Engineer: The target is a MarR family transcriptional regulator from Bacillota, possibly just one domain of it: MNTELIKGADTISMFCRLNINMKKDLPIRSSEMGLLILINQSDKLVTPVIAADFFKVKKPMITAMVSNLIRQGYIDKIPSQEDKRSFSLHLTEKASQLVEDTFSEYMKTLELLRNKLGDLDFGKLIALLEKSNSILLEEKSNG

The starting nanobody, numbered sequentially along its chain, is: DVQLVESGGGLVQPGGSLRLSCAASESLSRIPYMAWYRQGPGEQRELVAVIYSYEDTAYADSVKGRFTISRDNAKNMVYLLMSNLRPEDTAVYYCNRKARTPWGQGTQVTVSS

A model of the two together, with the target as the first chain:
Amino acid sequence: MNTELIKGADTISMFCRLNINMKKDLPIRSSEMGLLILINQSDKLVTPVIAADFFKVKKPMITAMVSNLIRQGYIDKIPSQEDKRSFSLHLTEKASQLVEDTFSEYMKTLELLRNKLGDLDFGKLIALLEKSNSILLEEKSNG
Amino acid sequence: DVQLVESGGGLVQPGGSLRLSCAASESLSRIPYMAWYRQGPGEQRELVAVIYSYEDTAYADSVKGRFTISRDNAKNMVYLLMSNLRPEDTAVYYCNRKARTPWGQGTQVTVSS
């Protein structure tokens, strides 16, 4: 049994749990929050197809998330002018406030890590995570 | 924070036209999303039109074909050209960045004979 791999798995699991626990008071599911953040950060129209591609999930999952978020008053949809069967997703005031509050908490956590690790080590951490994500995404595509 | 000031409202006859203006305190080139909202008497504030760039716009069904949103990044202005106005368009109109608080004072549009 590879002790280094077991330690890595435990370390990664703990890191994820610690970061998830800092957001335990969300009024919506984490995946739905991710969609609101995508809409908030986008500089172009966001459609269900674009969202599905971004999250690497099937469109029915995005459709369910959108339905739930509309029902809860977080999202408005507007029919696309180019494709009437498509629509763009837009934040309500309720969602904009939730995203703003949540993003502030994320920034505080990242700032704490950067301050405690130092700029160099924080930069290495992020770079290695980006590289790791790229590898995992490539394997999922080849899969 | 970006300060947004709405203007150009007024009283107009049905079928008339108005051009609303939204002045931004910072460069619009750094603000990829601008929108107009409206709030009628006793109603919730609703999204009317959005512009990401001169080419990417979207409109609520109730105003499609009658209203045109545009932006002038050089003047830091966003406009809403309203044509063929109806009594249902009576509302306070607001411009905003993705419905963020605080909201401006808005500009009153009243469509009445």

Analyst: All structures and outcomes here are computed predictions, not experimental measurements.

Engineer: I only have budget for variants expected to improve binding. Does Tyr52→Phe/Lys98→Thr qualify?

Analyst: It doesn't; predicted binding drops sharply. In the starting binder, Tyr52 in CDR2 lies against the target's Asp43, Lys44 and Leu45 loop, while Lys98 in CDR3 hydrogen-bonds to the backbone of target Ile39, Asn40 and Ser42. The variant removes a hydroxyl and a long, charged side chain together. It has no reliable modelled placement, so neither change can be singled out.

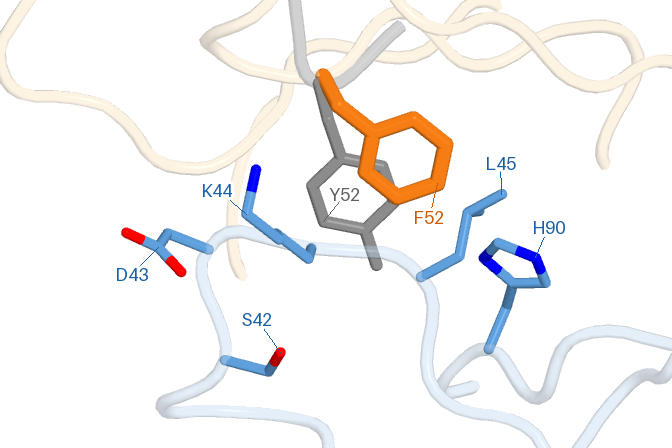
Tyr52→Phe, overlaid on the earlier design's pose near Asp43, Lys44 and Leu45, with the old side chain gray, the new one orange and target residues blue. Dashes in these pictures mark polar contacts in a single prediction; the discussion ignores those that don't recur across predictions.

Engineer: What does Thr101→Arg do to the modelled strength of the complex?

Analyst: It strengthens it. Thr101 in CDR3 touches the target's Glu93 and hydrogen-bonds to Gln97, both on one helix. Arginine gives up that hydrogen bond but stays against Glu93 and forms a salt bridge with it. Pairing opposite charges probably repays the loss. This becomes the best design so far.

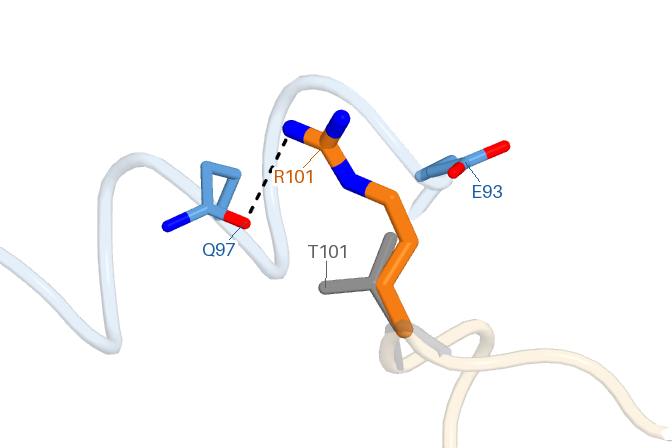
Thr101→Arg with target Glu93 and Gln97.

Engineer: Is Ala99→Tyr/Arg100→Lys predicted to weaken binding?

Analyst: Yes, severely. In CDR3, Ala99 sits against target Glu93, and Arg100 makes a salt bridge with target Glu100. Tyrosine may crowd the helix, and lysine keeps the charge but lacks arginine's reach and broad hydrogen-bonding tip. Either could matter, and no dependable complex emerges to tell them apart.

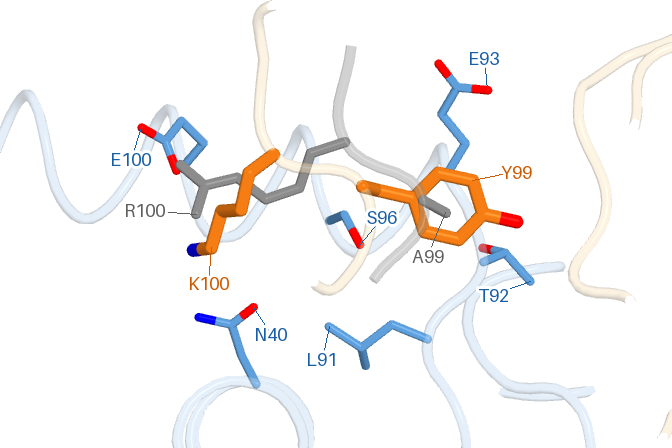
Ala99→Tyr/Arg100→Lys with target residues including Glu93, Ser96 and Glu100.

Engineer: Does Arg100→Thr improve predicted binding, or is it a liability?

Analyst: It's a major liability. Threonine is short and neutral, so it cannot replace the salt bridge from Arg100 to the target's Glu100. This change alone leaves the docking uncertain, which suggests that the arginine helps anchor CDR3 to the helix.

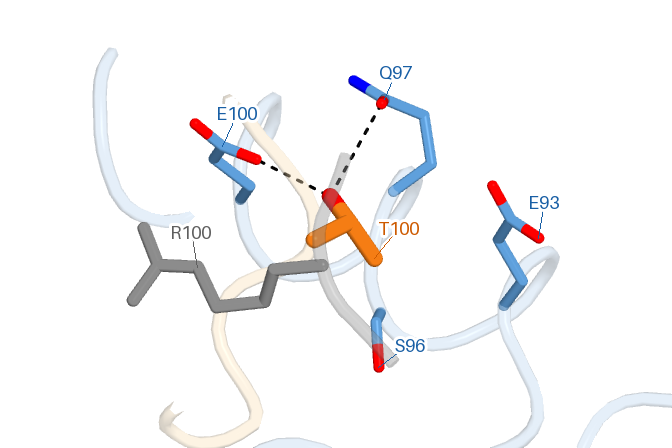
Arg100→Thr with target Glu93, Ser96, Gln97 and Glu100.

Engineer: With my budget limited to predicted gains, does Tyr52→Trp/Arg101→Asp qualify?

Analyst: It doesn't; modelled binding falls steeply. Tryptophan brings a larger ring to where Tyr52 meets the target's Asp43 to Leu45 loop. Aspartate puts a negative charge where Arg101 pairs with target Glu93. Repulsion is plausible, but so is crowding, and there is no trustworthy structure in which to check either.

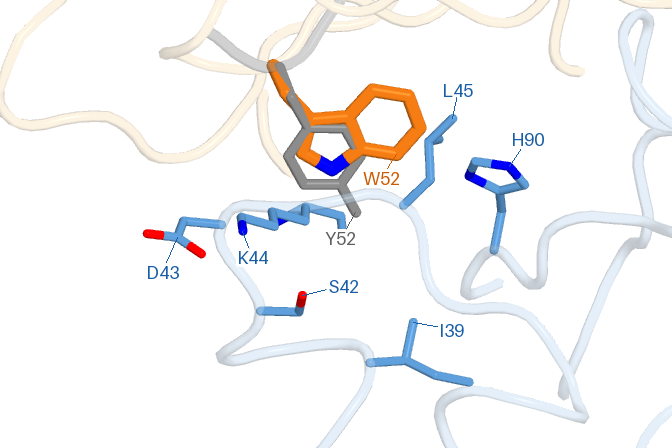
Tyr52→Trp, overlaid on the earlier design's pose near target Asp43, Lys44, Leu45 and His90.

Engineer: What does Ala58→Val do to the predicted strength of the complex?

Analyst: Nothing notable. Ala58 in CDR2 rests against Ile78 on a target strand. Valine keeps that contact and also reaches His90, but the binder's Val50 loses its own contact with His90. That looks like an even trade, and alanine stays.

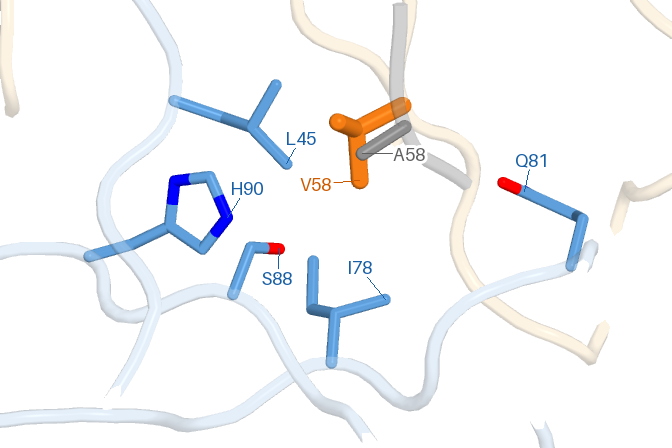
Ala58→Val with target residues including Ile78 and His90.

Engineer: Does Arg101→His weaken binding in the predictions?

Analyst: Yes, it does. Arg101 lies along target Glu93 and forms a salt bridge with it, whereas histidine makes only a hydrogen bond. Being shorter and mostly uncharged at neutral pH, it is probably a poorer partner for the carboxylate.

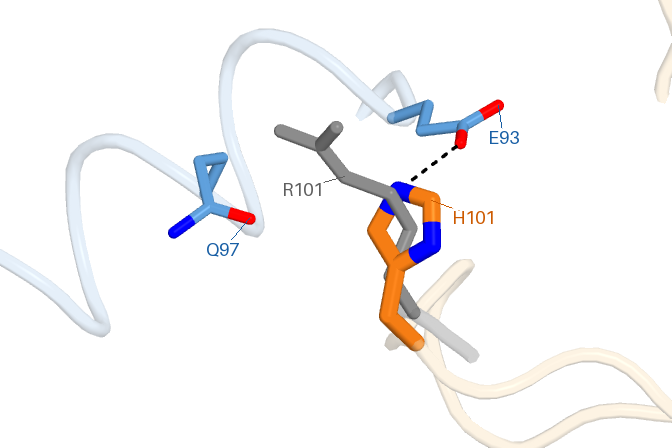
Arg101→His with target Glu93 and Gln97.

Engineer: Is Ala99→Gly/Arg101→Tyr expected to improve binding, or is it a liability?

Analyst: It's a serious liability. Both original residues touch the target's Glu93. Glycine removes a methyl group and can loosen the loop, while tyrosine cannot supply the salt bridge. The variant finds no convincing position on the target, and this pair alone cannot show which loss matters more.

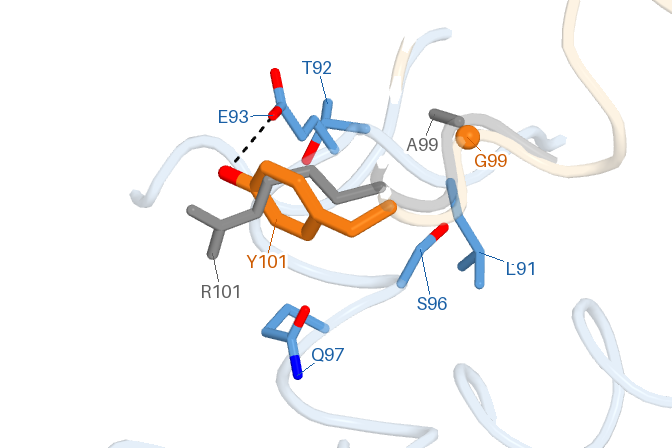
Ala99→Gly/Arg101→Tyr with target residues including Thr92, Glu93 and Gln97.

Engineer: I can only pay for better predicted binding. Does Asp56→Glu qualify?

Analyst: It doesn't; predicted binding is about flat. Asp56 in CDR2 touches the target's Leu45. The longer glutamate keeps that contact and adds a hydrogen bond to the Leu45 backbone. Its extra flexibility may offset the new bond, though the contacts don't settle that. Aspartate stays.

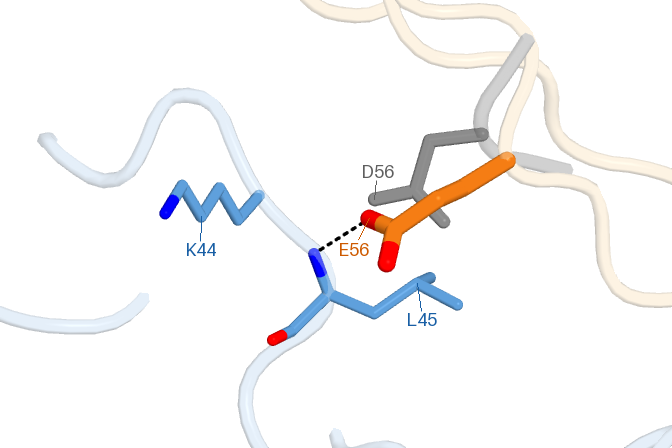
Asp56→Glu with target Lys44 and Leu45.

Engineer: What does Lys98→Asn do to the computed strength of the complex?

Analyst: It strengthens it. Lys98 touches target Asn40 and hydrogen-bonds to the backbone of Ile39, Asn40 and Ser42. In this variant, asparagine keeps only the bond from its own backbone to target Ser96, so the contacts don't explain the gain. Confining a flexible, charged lysine may be costly, but that is a guess. The best design so far now carries Asn98 and Arg101.

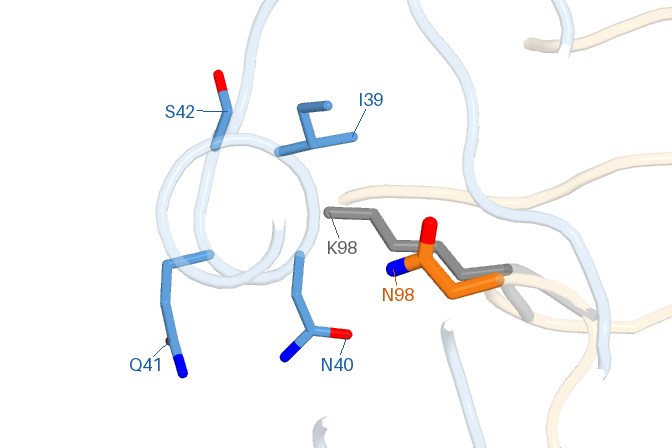
Lys98→Asn with target Ile39, Asn40, Gln41 and Ser42.

Engineer: Would Asp56→Thr/Arg101→His be expected to weaken binding?

Analyst: Yes, by a wide margin. Thr56 makes no lasting contact with the target, where aspartate touches Leu45. His101 touches and hydrogen-bonds to target Glu93 but lacks the salt bridge. Histidine alone causes a milder drop, so threonine may add to it, although that comparison comes from a binder with Lys98.

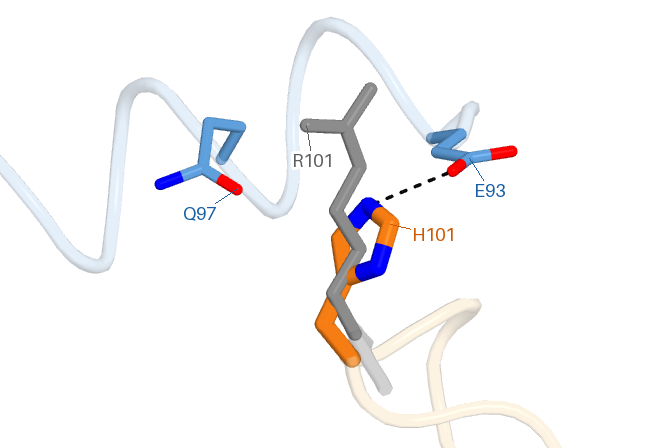
Arg101→His with target Glu93 and Gln97.

Engineer: Does Ser53→Gly improve modelled binding, or is it a liability?

Analyst: It's a liability. Ser53 in CDR2 only grazes the target's Asp43, and glycine has no consistent contact at all. So small a loss hardly explains the result. Glycine's backbone freedom may make CDR2 less able to hold its shape.

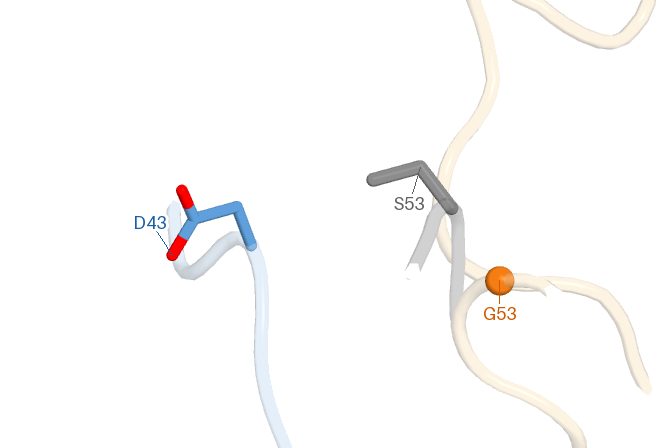
Ser53→Gly with target Asp43.

Engineer: Does Ala58→Leu qualify for a budget reserved for predicted improvements?

Analyst: It doesn't; predicted binding goes far down. Leucine extends alanine's contact with target Ile78 to Gln81 and His90. However, the binder's Tyr33 loses its hydrogen bond to His90, and its Asp56 loses touch with target Leu45. The bulkier side chain seems to gain contacts by displacing its neighbors.

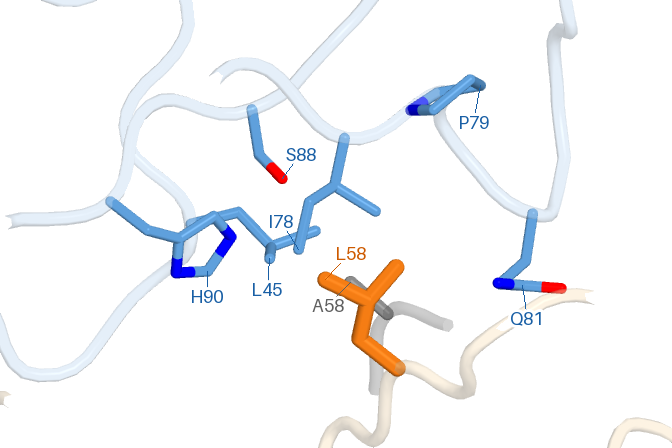
Ala58→Leu with target residues including Leu45, Ile78, Gln81 and His90.

Engineer: What does Asn98→Lys/Ala99→Gly do to the modelled strength of the complex?

Analyst: It weakens it greatly. Asn98 bonds through its backbone to target Ser96, and Ala99 touches Glu93, but the variant cannot be placed with any certainty. Restoring lysine just recreates the earlier Arg101 design, which does dock, so glycine is the likely reason that placement fails. Alanine probably contributes both a snug methyl group and a steadier CDR3 backbone.

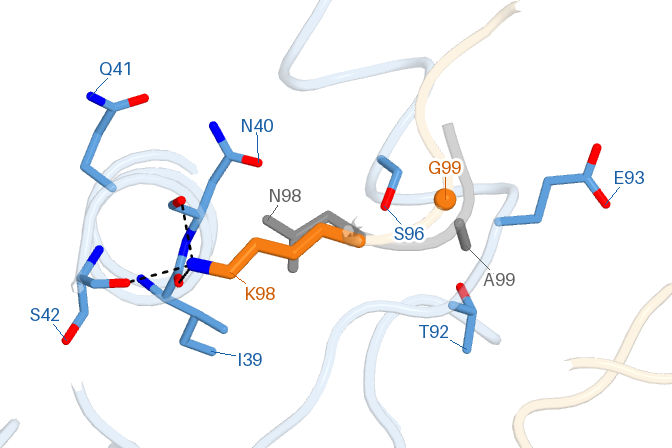
Asn98→Lys/Ala99→Gly with target residues including Asn40, Ser42, Glu93 and Ser96.

Engineer: Does Tyr33→Gln/Tyr52→Thr weaken predicted binding?

Analyst: No, it strengthens it. Tyr33 in CDR1 hydrogen-bonds to target His90, whereas glutamine bonds to the backbone of Ser42 and Lys44. Thr52 keeps tyrosine's contacts with Asp43, Lys44 and Leu45, and the binder's Tyr54 now meets Asp43. Shedding two rings may let this target loop nestle closer, with glutamine's amide matching its exposed backbone. Neither change is tested alone, so they share the credit, and both join the best design so far.

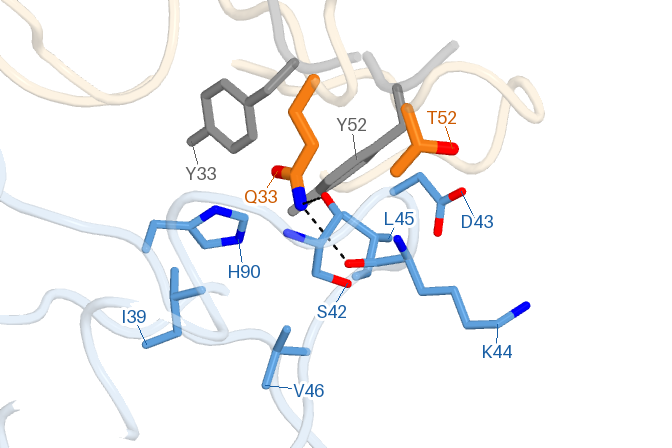
Tyr33→Gln/Tyr52→Thr with target residues including Ser42, Asp43, Lys44, Leu45 and His90.

Engineer: Is Ala58→Tyr a predicted improvement in binding, or a liability?

Analyst: It's a large liability. Ala58 now only brushes the target's Leu45, Ile78 and Ser88. Tyrosine presses against Ile78, and the binder's Tyr54 gains contact with target Lys44, so the contacts alone don't explain the drop. With valine tolerated and leucine harmful, the simplest inference is that space here is limited.

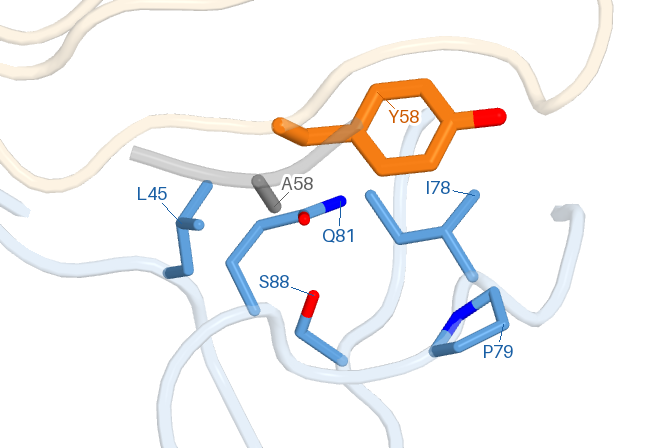
Ala58→Tyr with target residues including Leu45, Ile78 and Ser88.

Engineer: Which design comes out best overall?

Analyst: The one carrying Tyr33→Gln/Tyr52→Thr/Lys98→Asn/Thr101→Arg. It is predicted to bind far better than the start, though its modelled interface is only moderately certain. Its sequence is: DVQLVESGGGLVQPGGSLRLSCAASESLSRIPQMAWYRQGPGEQRELVAVITSYEDTAYADSVKGRFTISRDNAKNMVYLLMSNLRPEDTAVYYCNRNARRPWGQGTQVTVSS

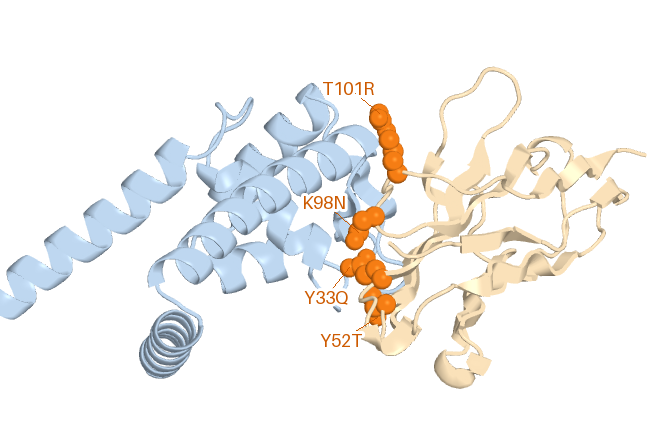
The whole final complex, with the target pale blue, the binder pale orange and side chains that differ from the start as orange spheres.

Engineer: What does this target want from a binder?

Analyst: The predictions favor positive charge facing its acidic helix. The binder's Arg100 pairs with target Glu100, and Arg101 with Glu93, which framework Arg45 and Trp103 also engage. Alanine suits position 99. At 98, asparagine is preferred to lysine, and in the final model it bonds to the Asn40 backbone as well as to Ser96.

Along the target's Ser42 to Leu45 loop, they favor the smaller polar pair Gln33 and Thr52, with Pro32, Tyr54 and Asp56 making contact nearby. The binder's Leu47 and Val50 supply nonpolar contact with the target strands around Ile78 and His90, and position 58 does best kept to alanine or valine.

They argue against replacing either CDR3 arginine, putting glycine at 53 or 99, or adding bulk at 58. Extra contacts alone are a poor guide to predicted affinity, especially when they come at a neighbor's expense.